Client: The target is an IS3 family transposase from an Aquimarina species, possibly a single domain of the protein.

Target sequence: EKWVSDITYIKVAGQWNYLTIIMDLADRKILAWTLSEDMTTENTIYKTWIKAKNRRQITENHIFHSDRGVQYASRKMKLIFNKNSTIKQSMSRKANCWDNAVAESLFKTIKYECTNRYKFKNYLQAYSKIENYIQWYNTQRLHSSLGYKTPLEVEIQYWKNNKKVA

Starting minibinder: QRLVSLDELVETFIRLFEELLAEIGDRMDPDDVEELGDDLNDAIDVVVNSSPYGYDLEYFERRFDRAVRRMRRELRRR

Consultant: Every structure and effect on binding here is a computer prediction, not a measurement.

Client: What does E18L do in the binder's first helix? E18 lies against the target's D38 and M39 and hydrogen-bonds to the M39 backbone.

Consultant: It ranks far worse than the starting design, which stays the reference. The candidate has no reliable binding position. Leucine removes a negative charge next to D38, but its side chain cannot hydrogen-bond, and that loss probably matters more.

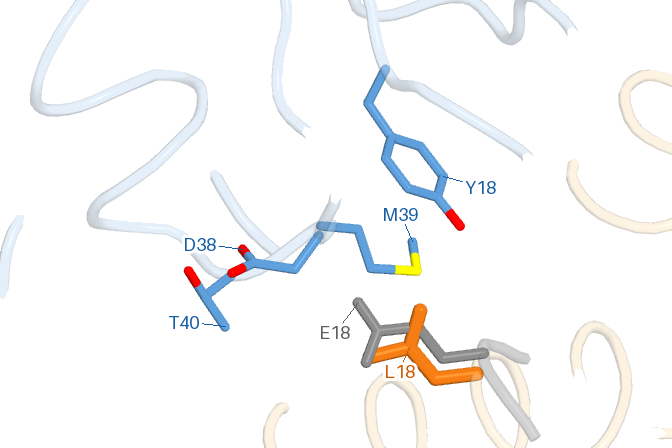
Binder change E18L near the target's D38 and M39, with the old side chain gray, the new one orange and target residues blue. Each close-up shows one of several predicted models, with close polar atoms joined by dashes; a bond that most other predictions lack is treated as absent in the text.

Client: And I14L, one turn earlier? I14 rests against the target's M39.

Consultant: The change is predicted to weaken binding. L14 keeps M39 and also reaches the target's V70 and Q71, while the binder's E18 loses touch with D38. Leucine's different branching may shift how the helix sits, so added contacts need not mean a better fit.

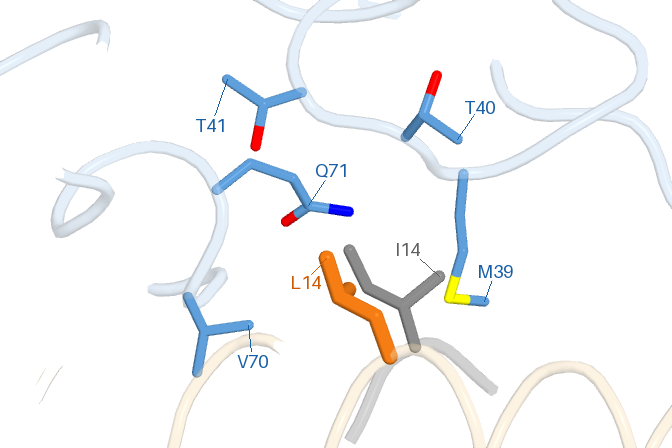
I14L with the target's M39, V70 and Q71.

Client: How about F13L/E18Y? F13 leans on the target's V70, and E18 meets its D38 and M39.

Consultant: That pair is far inferior by the score, and its placement on the target is uncertain. Leucine may cover V70 less well, and tyrosine may be too bulky to reproduce the hydrogen bond to M39. This candidate cannot separate those effects.

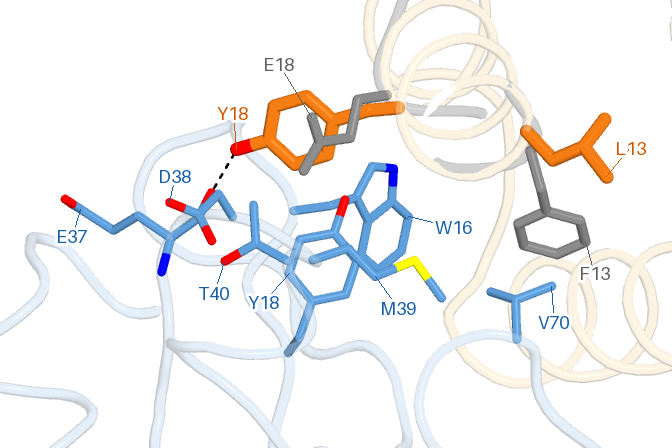
F13L/E18Y with target residues including D38, M39 and V70.

Client: What about D26Q, at the end of the first helix? The backbone of D26 hydrogen-bonds to the target's K11.

Consultant: Predicted binding is much weaker, with no dependable arrangement of the complex. Glutamine has the same backbone atoms, so the contact alone does not explain this. Aspartate may help shape the end of the helix, or its charge may suit the nearby lysine.

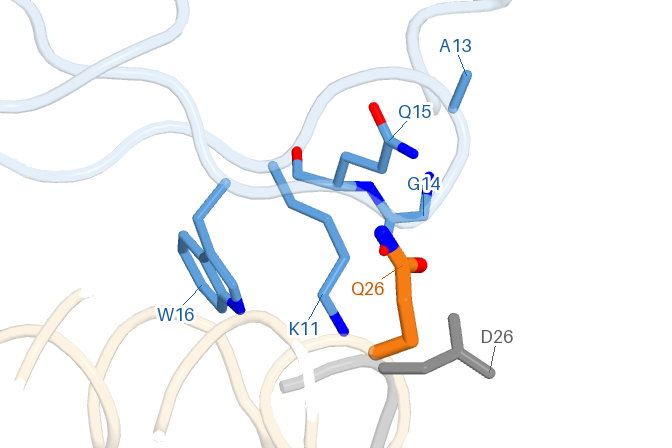
D26Q overlaid on the reference's pose, near the target's K11 and W16.

Client: Suppose F13L comes alone, replacing the ring that touches the target's V70.

Consultant: It ranks worse, again without a trustworthy placement. Leucine is also hydrophobic, so the ring's size or flat shape seems to count. The drop is smaller than with F13L/E18Y, suggesting that tyrosine adds a penalty of its own.

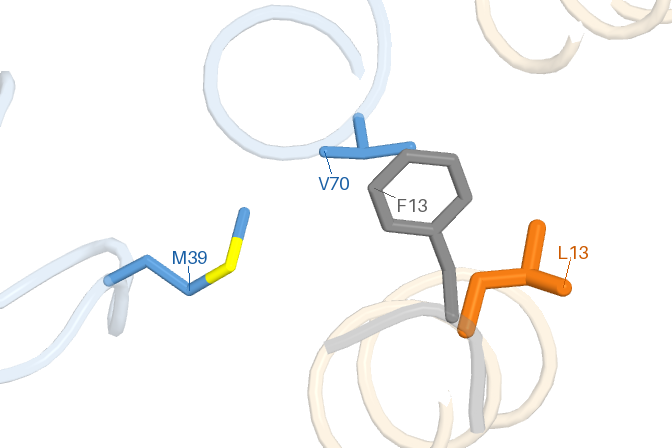
F13L beside the target's M39 and V70.

Client: What happens with D7S/F13E? D7 sits against the target's R75, and F13 against its V70.

Consultant: The candidate is predicted to bind far more weakly, and where it would sit is unclear. Glutamate puts a charge against a hydrophobic spot, while serine removes a negative charge near an arginine. Either could be responsible.

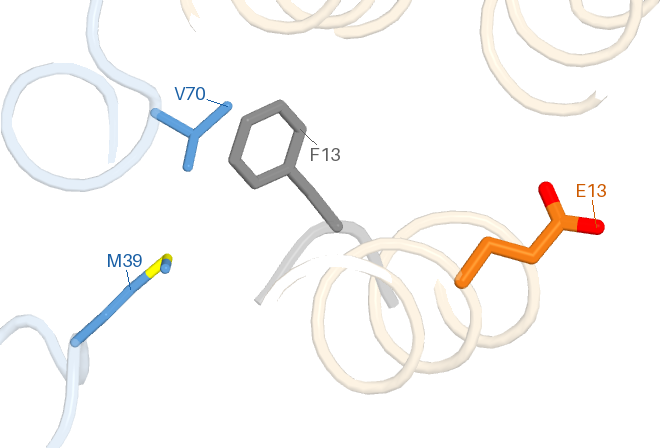
F13E overlaid on the reference's pose, beside the target's M39 and V70.

Client: And E58D, in the third helix? E58 has no consistent contact with the target.

Consultant: The ranking is essentially unchanged, and the reference stays. D58 also remains clear of the target, so a shorter side chain with the same charge presumably makes little difference there.

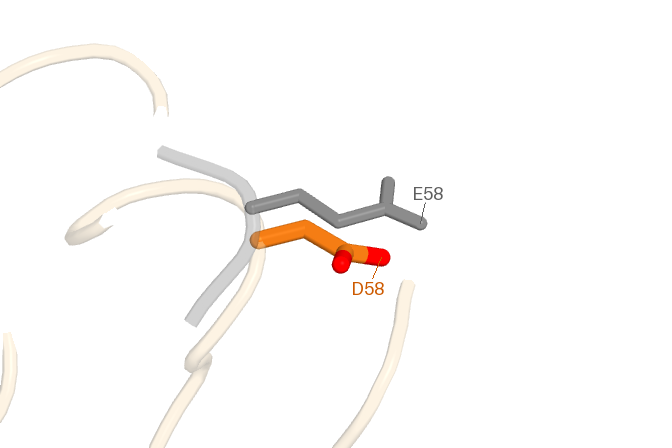
E58D, with no target residue close enough to show.

Client: How does F13M/M28F fare? F13 contacts the target's V70, and M28, in the loop after the first helix, hydrogen-bonds through its backbone to the target's K11.

Consultant: By the score it is far inferior, and no binding position emerges with confidence. Flexible methionine may be a poor substitute for the ring at 13, and a new ring at 28 may disturb the loop. Neither change can be singled out.

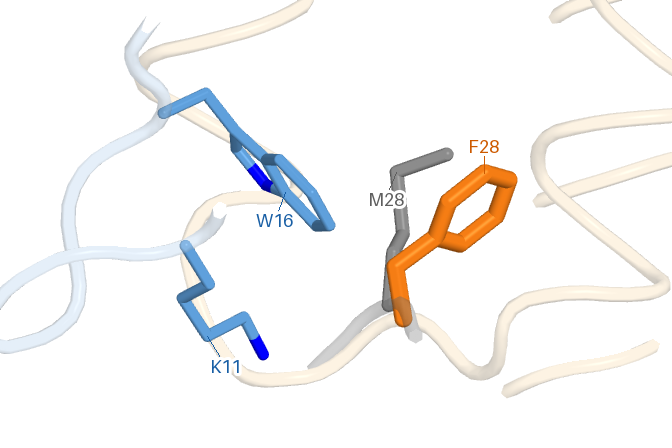
M28F overlaid on the reference's pose, near the target's K11 and W16.

Client: What of G25S? The backbone of G25, late in the first helix, hydrogen-bonds to the target's W16.

Consultant: It ranks far worse, with the binder's position left in doubt. Glycine permits close approach and unusual backbone angles, so even serine's small side chain may crowd W16 or strain the turn.

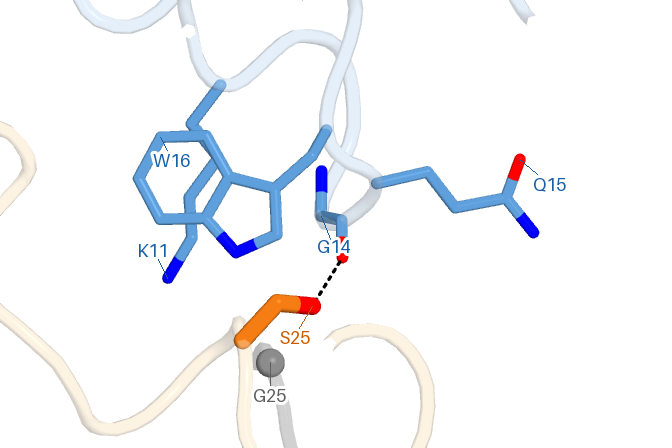
G25S near the target's K11, G14, Q15 and W16.

Client: And E18Q? The glutamate lies by the target's D38 and hydrogen-bonds to the backbone of its M39.

Consultant: This is predicted to strengthen binding and becomes the reference. Q18 keeps the D38 and M39 contacts, including the hydrogen bond, and the binder's D45 gains a salt bridge to the target's R93. Glutamine probably relieves repulsion from D38 while preserving glutamate's reach and a polar tip, a combination that neither leucine nor tyrosine offers.

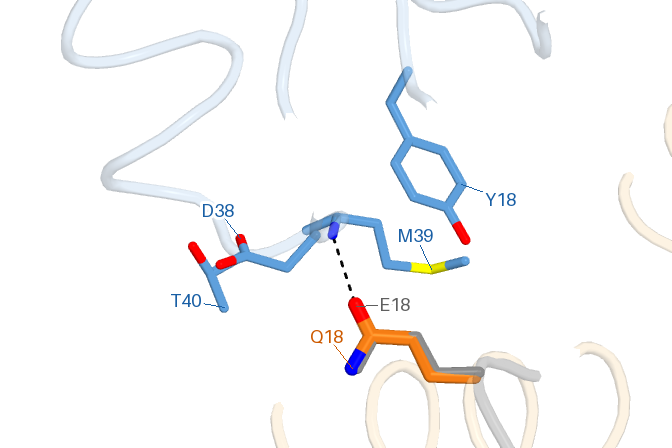
E18Q with the target's Y18, D38, M39 and T40.

Client: With E18Q in place, what does N41D/D45N do in the second helix? N41 touches the target's R68, and D45 pairs with its R93.

Consultant: The pair ranks far worse. D41 ends up near the target's negatively charged D67, and N45 exchanges the R93 salt bridge for a hydrogen bond to R68. The binder's D38 and D42 gain salt bridges to the target's K94 and R93, respectively, apparently without compensating. The new repulsion and the loss of charge at 45 are both plausible causes.

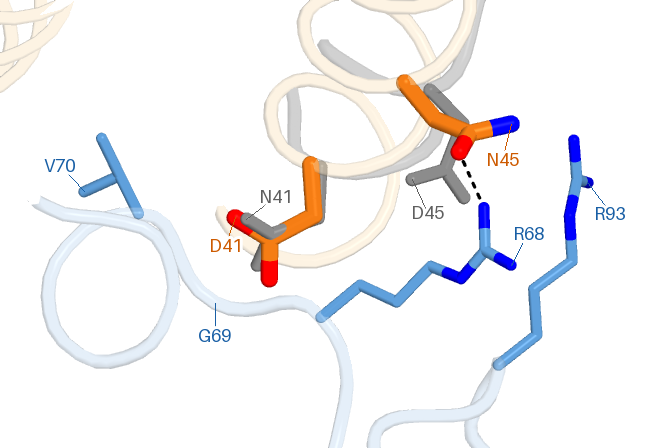
N41D/D45N with the target's R68, G69, V70 and R93.

Client: What about G37R in the same helix? G37 only grazes the target's Y9.

Consultant: Binding is predicted to weaken greatly, and the complex has no well-defined arrangement. A faint contact does not imply spare room: arginine may simply not fit where the helix passes Y9.

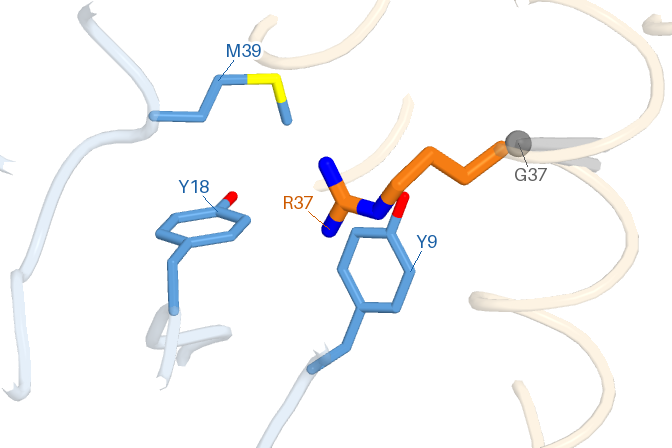
G37R overlaid on the reference's pose, near the target's Y9, Y18 and M39.

Client: And P30T, at the start of that helix? P30 rests on the target's W16.

Consultant: The candidate is superior by the score, so P30T joins E18Q in the reference. T30 just brushes the target's Y9, W16 and K111. The binder's D7 gains a hydrogen bond to the target's R75 backbone, while its E34 loses one to the target's T8. These contacts give no clear explanation, though replacing rigid proline may let the helix settle differently.

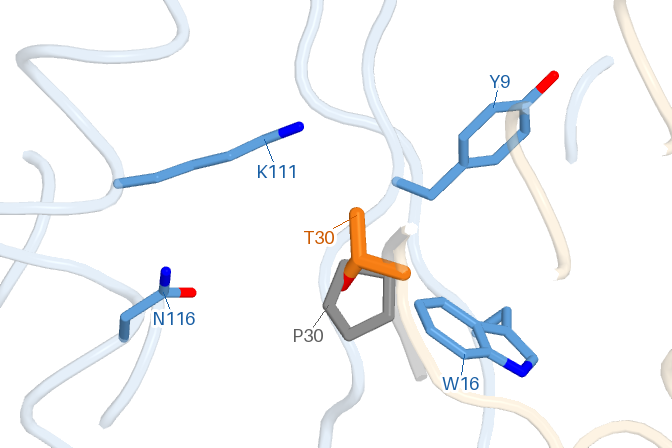
P30T with the target's Y9, W16, K111 and N116.

Client: How does V10I/E58D compare? V10, in the first helix, touches the target's V70, while E58 lies away from the interface.

Consultant: It ranks better, and both changes are carried forward. I10 keeps V70 and extends to the target's A73 and S74, although the binder's D38 loses a backbone hydrogen bond to the target's R68. D58 still makes no lasting contact and was neutral alone in the starting design. The gain therefore probably comes from isoleucine's extra carbon filling space beside V70.

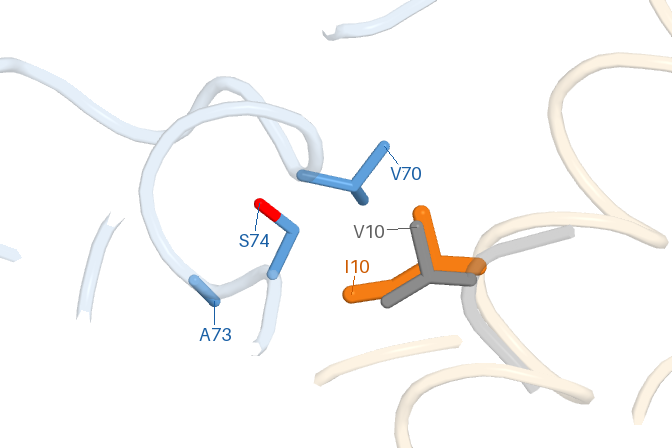
V10I with the target's V70, A73 and S74.

Client: What about R63L, in the third helix? R63 has no regular contact with the target.

Consultant: It ranks about level and is not adopted. L63 also stays off the target, which likely explains the indifference. The binder's N41 loses a backbone hydrogen bond to the target's R68, with no evident cost.

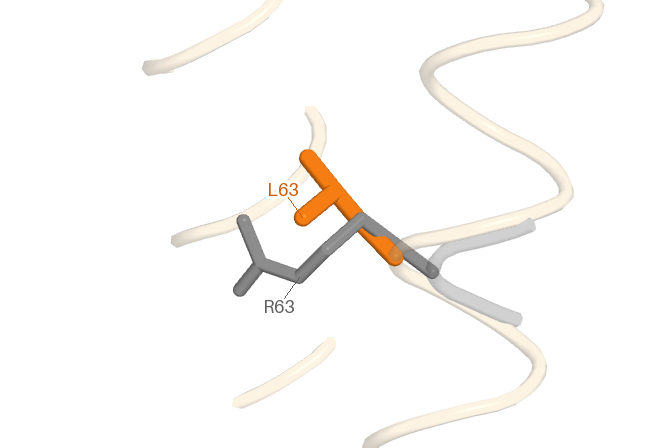
R63L, with no target residue near enough to draw.

Client: Which design is best overall?

Consultant: The one carrying V10I/E18Q/P30T/E58D. It ranks far better than the start, and its interface is predicted with confidence.

Final sequence: QRLVSLDELIETFIRLFQELLAEIGDRMDTDDVEELGDDLNDAIDVVVNSSPYGYDLDYFERRFDRAVRRMRRELRRR

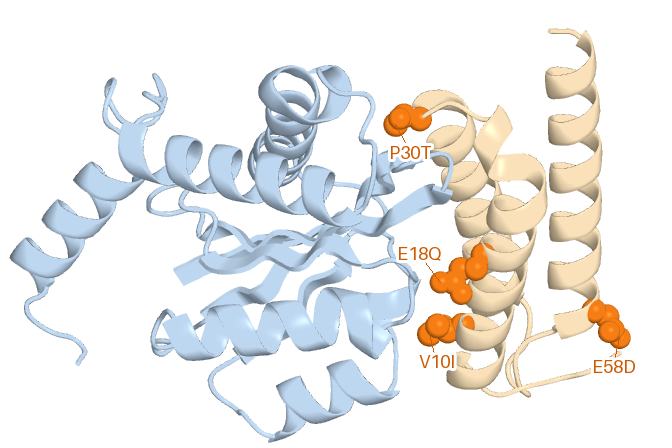
The final complex, with the target pale blue, the binder pale orange and the side chains that differ from the start as orange spheres.

Client: What does this target want from a binder?

Consultant: The predictions favor closely fitted hydrophobic side chains along the binder's first helix: isoleucine at 10 and phenylalanine at 13 against the target's V70, and isoleucine at 14 against its M39. The binder's F17, L21, V33 and I44 complete the cover of the target's Y9, W16, M39 and V70, though none is varied here. At binder position 18, the preference is for neutral glutamine, able to hydrogen-bond to the M39 backbone beside the target's acidic D38.

Around that core, the binder's G25, D26 and M28 offer backbone hydrogen bonds to the target's W16 and K11, and threonine is preferred to proline at 30. The binder's acidic E34, D42 and D45 meet the target's K111, R68 and R93.

The predictions argue against leucine at binder positions 13, 14 or 18, enlarging G25 or G37, glutamine at 26, and moving the negative charge from 45 to 41. Positions 58 and 63 lie off the interface and appear indifferent to the changes tried.